Student: How does an antibody grip a surface where acidic side chains, amides and exposed prolines lie close together, each needing a different partner? The target is a Defective in cullin neddylation protein from Neocallimastigaceae.

Target sequence: MDALQMGYFEYDEWLKGMKKMGTDSLDKLKQKLPELGNYLQDPVFFKNLYKYSYNFAKIDNQKYIDLEVAIGLWNILLNEENCPIIHSFIEFLNVKQSVKVINKDQWSNFLEFSHNIPSDLNTYDDAGAWPVLFDEYILYLKERQQQ

Starting Fv: VH: DVQLQESGPSLVKPSQTLSLTCSVTGDTISSRTWSWIRKFPGNRLEYMGYVNNNGNTGYNPSLKSRISITRDTSKNQYYLDLNSVTTEDTATYYCANGNFAYWGQGTLVTVSA VL: DIVLTQSPATLSVTPGNSVSLSCRASQSVENYFHWYQQKSHESPRLLIKYAANLESGIPSRFRGRGRGTRFRLSINSVETEDFGMYFCQQTLTLQKTFGGGTKLEIK

In silico complex, binder last:
Amino acid sequence: MDALQMGYFEYDEWLKGMKKMGTDSLDKLKQKLPELGNYLQDPVFFKNLYKYSYNFAKIDNQKYIDLEVAIGLWNILLNEENCPIIHSFIEFLNVKQSVKVINKDQWSNFLEFSHNIPSDLNTYDDAGAWPVLFDEYILYLKERQQQ
Amino acid sequence: DVQLQESGPSLVKPSQTLSLTCSVTGDTISSRTWSWIRKFPGNRLEYMGYVNNNGNTGYNPSLKSRISITRDTSKNQYYLDLNSVTTEDTATYYCANGNFAYWGQGTLVTVSA
Amino acid sequence: DIVLTQSPATLSVTPGNSVSLSCRASQSVENYFHWYQQKSHESPRLLIKYAANLESGIPSRFRGRGRGTRFRLSINSVETEDFGMYFCQQTLTLQKTFGGGTKLEIK
């Protein structure tokens, strides 16, 4: 598979060069992503990169990232192709303002959540393992469907 | 509104290169991944490959030695070149975006002597 | 390579009845799995992404479920515009393999 031609050492060195970054470092991430080539099109590789990416935006001595930073990082990593709900989710976050920060659990589960939305929203299990923020998003979608 | 339209020859001779163009309107071609898919007689679909928003390509291994996908961002177009065609390459060729939400109308290409 | 096997090859149904189409993968594709409709002389139309996510603009009578190797597409109360071909697809690997299709036709 062409996406796996990059050796483990090359990827590890790419990661090490992308140390912890604040908001002003997101432009560097955006510039460096193309170096990963077609690894970005490998779903398994991309899921791992996505989960790790929280560390690129986390500021020292904080255990979470500000909502604006998370949205910036989401806009760099995600689009309608790899995350169909990304624009709708960002709209939800801006409209409802239910959170001011994104923690690692919310970040790490979001991509998988976006790929596991049921065809019938009424069958969504709001007592399940997803962060409560995602339950709120499903409710937001239901409310917009009724309008 | 994203729209895609295939163009190119409808008849190609064996051993030649099949060359198709996909023209995209309603979006900038560098903002997405773009793909080629073909449908053989008998309703079998085959994914051929992509060019992503960074210009990197990935090809179905069954076609890797014969296929090239390129793009021209100034024309908002991307292209398929399939070398050394045989009658088995007769198919309807579709362009589509990377998550297959938008498709062109398809163009039938017949390979015959 | 991952092979997708769709069944049945043809399904005849009277409008108003419900149907279920099956697709089986030769190895796990997790939920990197999608459903398409193609009517005569039209392009494929994405219906369901990631096994269960309904594509925007697709009627809610279409429902997808499954994970791993076994997937189903259900159509509740089939309407006359639903007749045509249905294809499944996996996108876990670069081949992005399609199934052979199920023809849904009027009984």

Tutor: It must replace the water around polar groups with hydrogen bonds while covering nonpolar patches. All structures and outcomes here are computed, and none is measured. Numbering runs sequentially along each chain, and each variant is compared with the reference, the best design so far.

Student: What happens with VH T33K, VH N99K and VL N53H?

Tutor: Predicted affinity falls sharply. In the reference, VH Thr33 and Asn99 hydrogen-bond to target Glu81 and the Glu80 backbone respectively, and VL Asn53 to the backbone of target Ser114 and Ile117. The variant cannot be placed reliably. Lysines may be too long here despite their complementary charge, but no replacement is isolated.

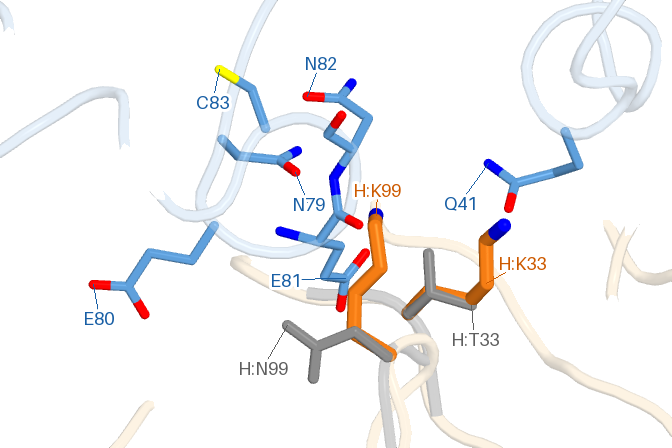
VH T33K and N99K overlaid on the reference pose near target Glu80 and Glu81, with old side chains gray, new ones orange and target residues blue. Only one of the repeated predictions is pictured each time, with dashes for its possible hydrogen bonds; only those that persist from model to model count as bonds in the text.

Student: And VH G58N with VL Y32F and L92D?

Tutor: A large predicted loss. In the reference, VL Tyr32 rests against target Pro43, VL Leu92 grazes target Pro43 and Val44, and VH Gly58 brushes target Asn38. The new contacts are uncertain, though aspartate plausibly suits that nonpolar patch poorly.

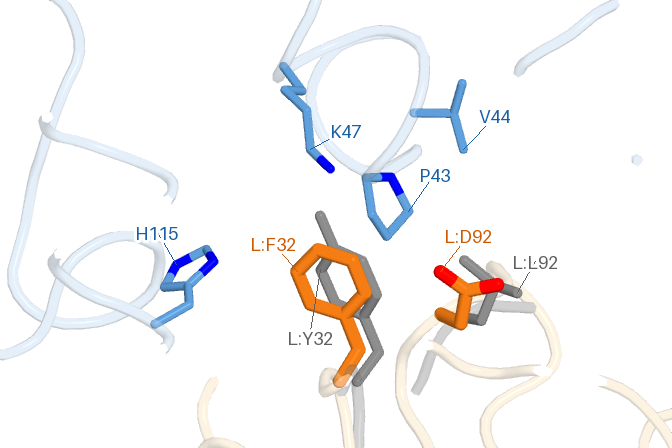
VL Y32F and L92D overlaid on the reference pose near target Pro43 and Val44.

Student: What about VH T33D alone?

Tutor: It is predicted to bind far worse. This CDR-H1 threonine hydrogen-bonds to target Glu81 through both backbone and side chain. No dependable pose emerges with aspartate, which probably fails by exchanging a hydroxyl donor for a charge that repels the glutamate.

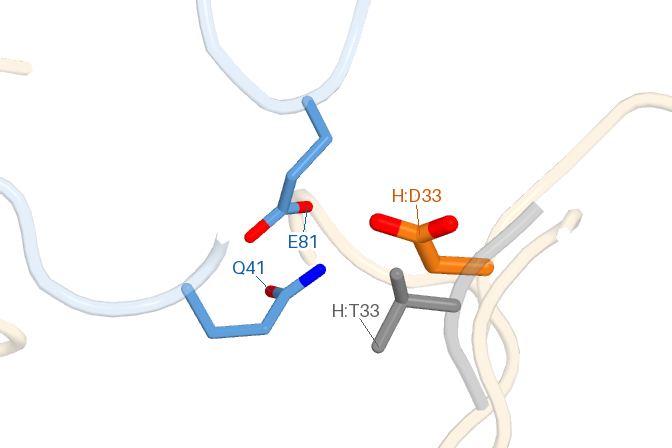
VH T33D beside target Gln41 and Glu81.

Student: How do VL Y32L and N53D fare?

Tutor: They are predicted to destabilize the complex greatly, leaving its geometry unclear. Leucine removes the ring against target Pro43, and aspartate lacks the amide that can donate hydrogen bonds to the backbone of target Ser114 and Ile117. Either could be responsible.

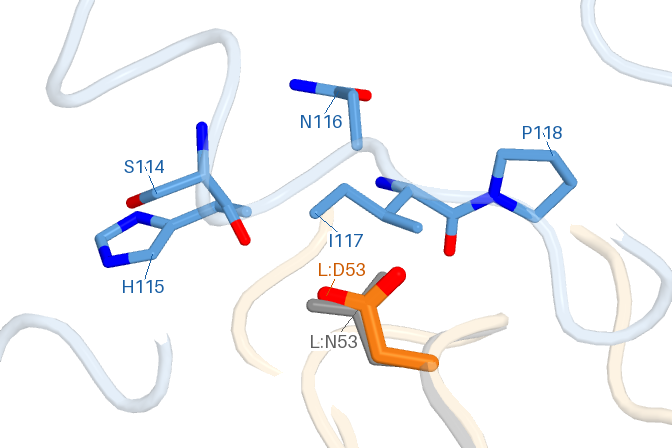
VL N53D overlaid on the reference pose near target Ser114 and Ile117.

Student: And VL N31G, N53F and T91I?

Tutor: Predicted affinity falls steeply. Originally VL Asn31 hydrogen-bonds to target Asn116 and the His115 backbone, while VL Thr91 just reaches target Pro43. There is no trustworthy new pose, but removing both asparagine amides may leave target Ser114 through Ile117 short of polar partners.

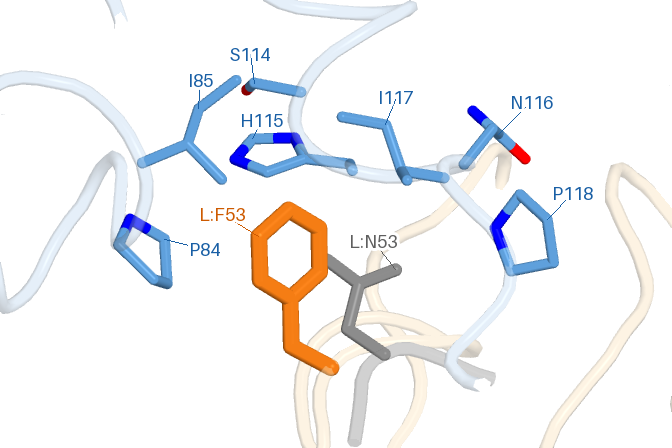
VL N53F beside target Ser114, His115 and Ile117.

Student: What does VH N54F do?

Tutor: It is predicted to improve binding and becomes the reference. In CDR-H2, asparagine lies against target Pro34, whereas phenylalanine reaches both Pro34 and Leu40. The larger ring probably buries more of this hydrophobic patch.

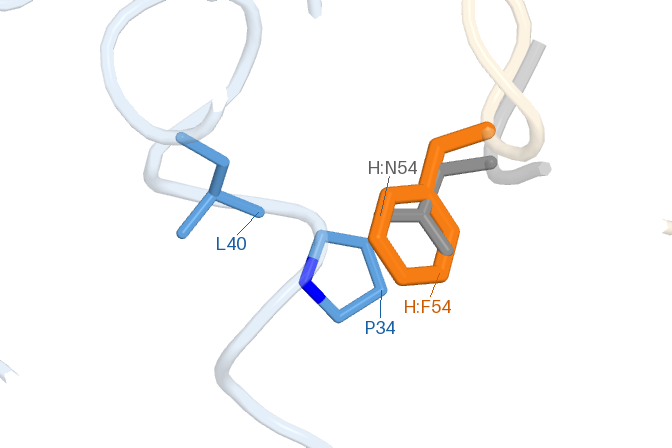
VH N54F beside target Pro34 and Leu40.

Student: What of VH I29K and T57S with VL L54V?

Tutor: Predicted affinity is about level, so none is kept. VH residue 29 has no steady contact either way. VH Ser57 retains threonine's backbone hydrogen bond to target Asn38, which needs no particular side chain, and VL Val54 sits more snugly on target Ser119. VH Arg32 trades its salt bridge to target Glu80 for contacts with Asn79 and Glu81.

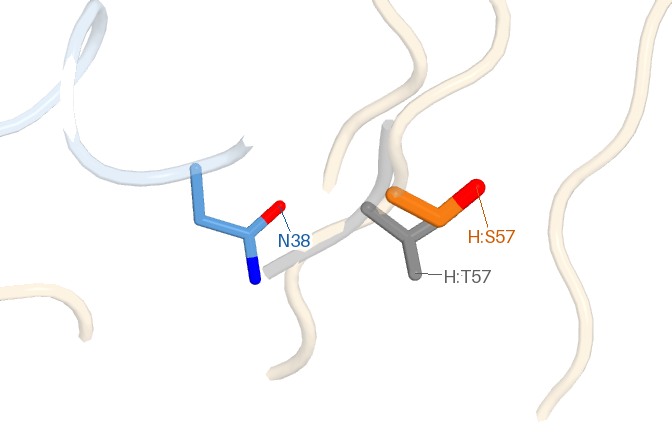
VH T57S beside target Asn38.

Student: And VH R32S with VL N53R and L54V?

Tutor: Little change is predicted, and the reference stands. VH Ser32 gives up the salt bridge to target Glu80, VL Arg53 only skims the stretch where asparagine hydrogen-bonds, and VL residue 54 still grazes target Ser119. Those bonds seem dispensable in this combination.

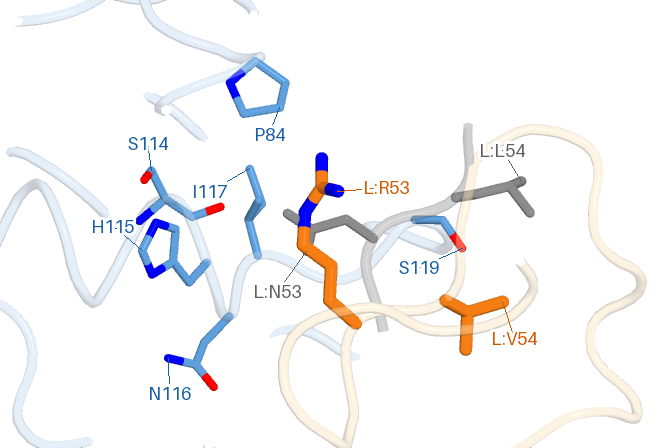
VL N53R and L54V near target Ser114, Ile117 and Ser119.

Student: What does VL L54V do by itself?

Tutor: It is predicted to bind about as well, so leucine stays. This CDR-L2 position gains a backbone hydrogen bond to target Ser119, but losses elsewhere, including VH Asn99 packing against target Glu81, may offset it.

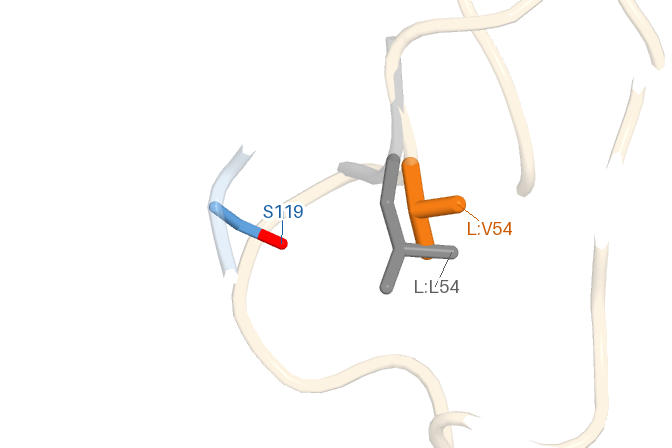
VL L54V beside target Ser119, with the old binder overlaid on the new pose.

Student: And VL Y32N?

Tutor: It is predicted to impair binding. Asparagine in CDR-L1 hardly reaches target Pro43, and the salt bridge from VL Glu30 to target Lys47 disappears. Aromatic faces pack well against proline, which a small amide probably cannot match.

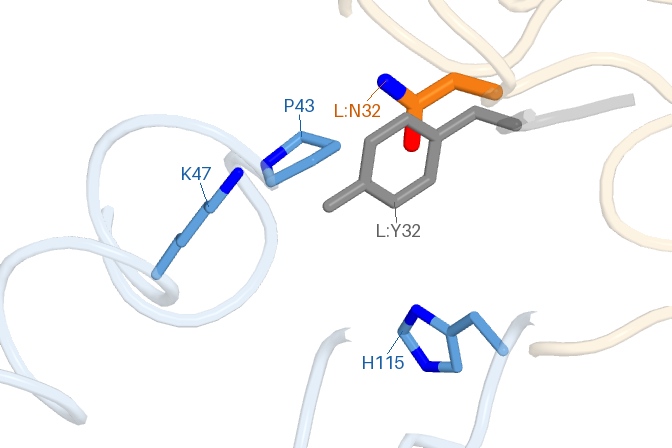
VL Y32N near target Pro43 and Lys47.

Student: How about VH T57E with VL Y50L?

Tutor: That is a predicted loss. VH Glu57 keeps the backbone bond to target Asn38. In CDR-L2, tyrosine spans target Pro84 and His115, but leucine covers only His115, and VL Asn53 loses its hold on target Ser114 and Ile117. Losing tyrosine may matter, though neither replacement is tested alone.

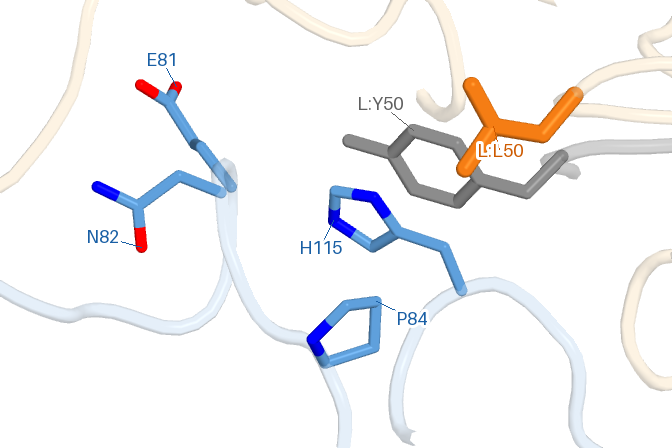
VL Y50L near target Pro84 and His115.

Student: What do VL Y32P and L92G do?

Tutor: The variant is predicted to bind much worse, and its placement is uncertain. Proline removes the tyrosine against target Pro43 and may distort CDR-L1, while glycine gives up leucine's light contact with target Pro43 and Val44. Together they probably uncover that nonpolar patch.

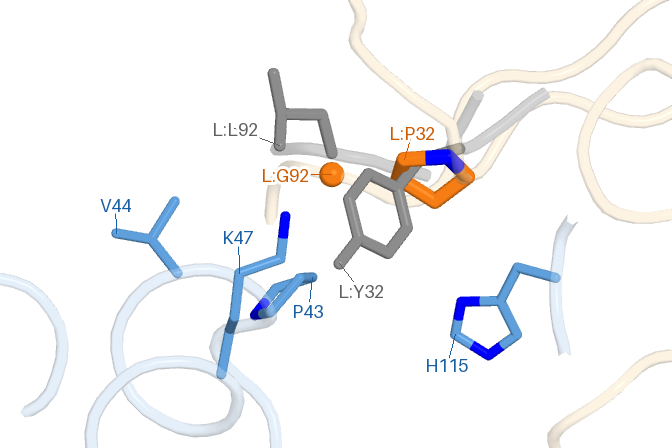
VL Y32P and L92G near target Pro43 and Val44.

Student: What happens with VH R32S and G58Y?

Tutor: Predicted affinity rises, and both join the reference. VH Ser32 drops the salt bridge to target Glu80, while VH Tyr58 lightly touches target Asn38, where glycine has no steady contact. Elsewhere VL Leu94 gains packing against target Gln41 and VL Leu54 a backbone bond to target Ser119, though packing on target Pro84 is lost. The replaced residues' own contacts do not explain the gain.

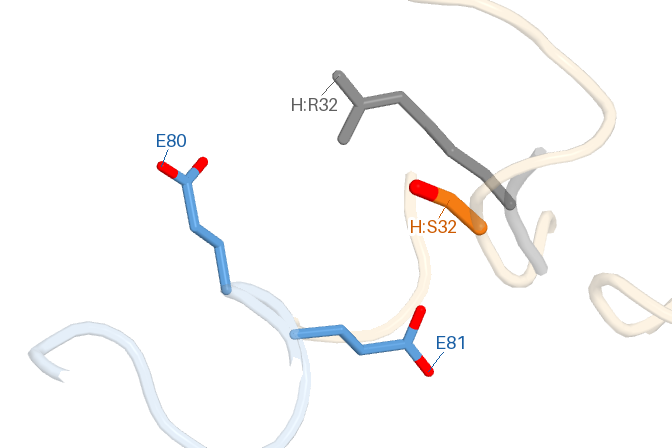
VH R32S near target Glu80 and Glu81.

Student: And VL Y50H?

Tutor: It is predicted to impair binding severely. Tyrosine both lies against target His115 and hydrogen-bonds to it, whereas histidine yields no reliable pose. A ring alone seems insufficient, so tyrosine's reach and hydroxyl probably matter.

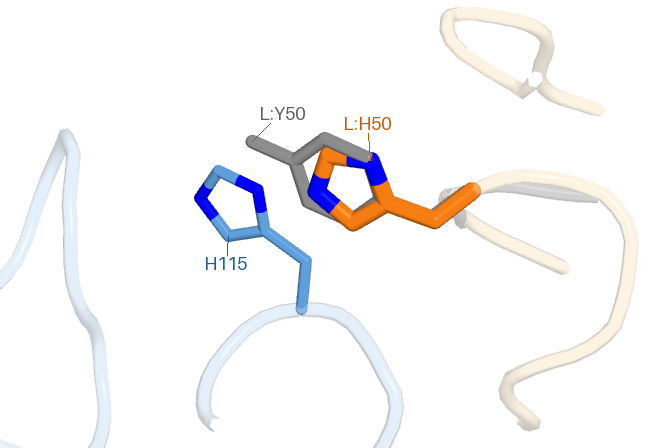
VL Y50H overlaid on the reference pose near target His115.

Student: How does VH I29K with VL N31H and T91R fare?

Tutor: It brings a predicted gain, and all three are carried forward. VL His31 settles against target His115, where asparagine only brushes target Glu112 and Asn116. VL Arg91, like threonine, skims target Pro43. VH Lys29 just reaches target Asn79, and neighbouring VH Ser30 gains backbone bonds to target Glu80 and Glu81. These contacts may outweigh the lost salt bridge from VL Glu30 to target Lys47, but no single replacement can be credited.

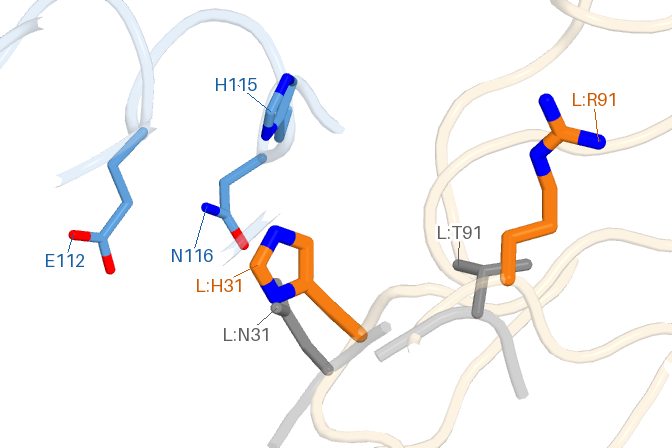
VL N31H and T91R with target Glu112, His115 and Asn116.

Student: What about VH Y50H with VL R91W?

Tutor: Predicted affinity falls, so neither is kept. VH His50 retains tyrosine's hydrogen bond to target Asn38 and contact with Gln41, but no longer packs against Asn38. VL Trp91 covers target Pro43 better than arginine does, yet VL His31 leaves target His115 and packing on target Pro84 disappears. VH Asp27 also approaches target Glu80, possibly adding repulsion.

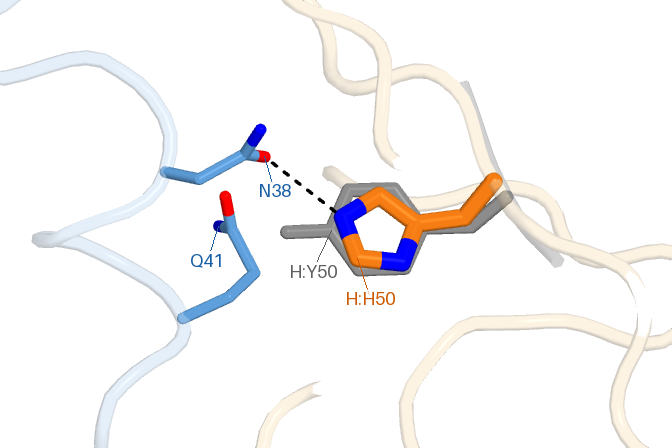
VH Y50H beside target Asn38 and Gln41.

Student: And VL N53R with L54V?

Tutor: Predicted affinity holds roughly steady, and the reference stays. VL Arg53 still rests on target Ile117, bonding to its backbone instead of that of Ser114. VL Val54 gains a backbone bond to target Ser119 as VL Ala52 loses its own, apparently an even trade.

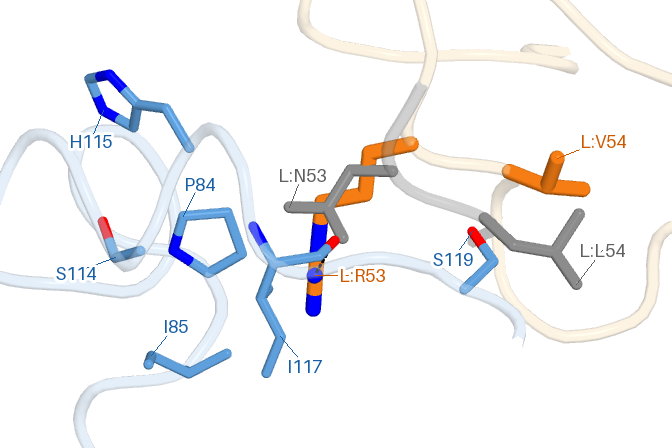
VL N53R and L54V near target Ser114, Ile117 and Ser119.

Student: Which design is best overall?

Tutor: The one carrying VH I29K, R32S, N54F and G58Y with VL N31H and T91R. It is predicted to bind far better than the start, with a confidently modelled interface.

Final Fv: VH: DVQLQESGPSLVKPSQTLSLTCSVTGDTKSSSTWSWIRKFPGNRLEYMGYVNNFGNTYYNPSLKSRISITRDTSKNQYYLDLNSVTTEDTATYYCANGNFAYWGQGTLVTVSA VL: DIVLTQSPATLSVTPGNSVSLSCRASQSVEHYFHWYQQKSHESPRLLIKYAANLESGIPSRFRGRGRGTRFRLSINSVETEDFGMYFCQQRLTLQKTFGGGTKLEIK

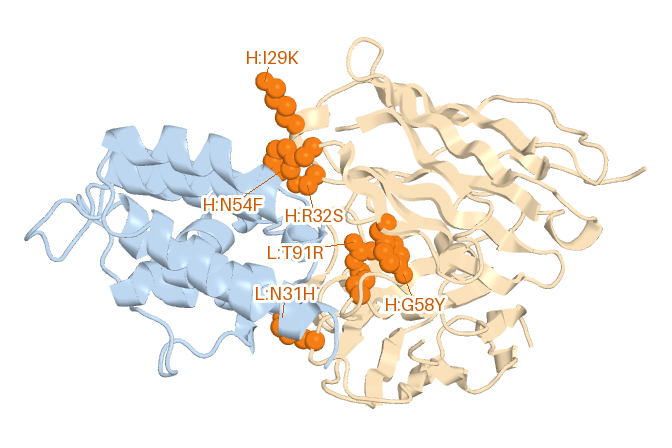
The final complex, with the target pale blue, the binder pale orange and side chains that differ from the start as orange spheres.

Student: So what does this target want from a binder?

Tutor: The predictions favor aromatic rings over its prolines: VH Phe54 on target Pro34 and Leu40, VL Tyr32 on target Pro43, and VL Tyr50 across target Pro84 and His115. At target Glu80 and Glu81 they favor small, neutral hydrogen-bonding residues, namely VH Ser30, Ser32, Thr33 and Asn99, with no need for a salt bridge. VH Tyr50 serves target Asn38 and Gln41, while VL residue 53 suits a donor such as asparagine or arginine, and VL residue 54 accepts leucine or valine. They argue against an acid facing target Glu81, against shrinking the interface tyrosines and, less certainly, against crowding the acidic loop with lysines.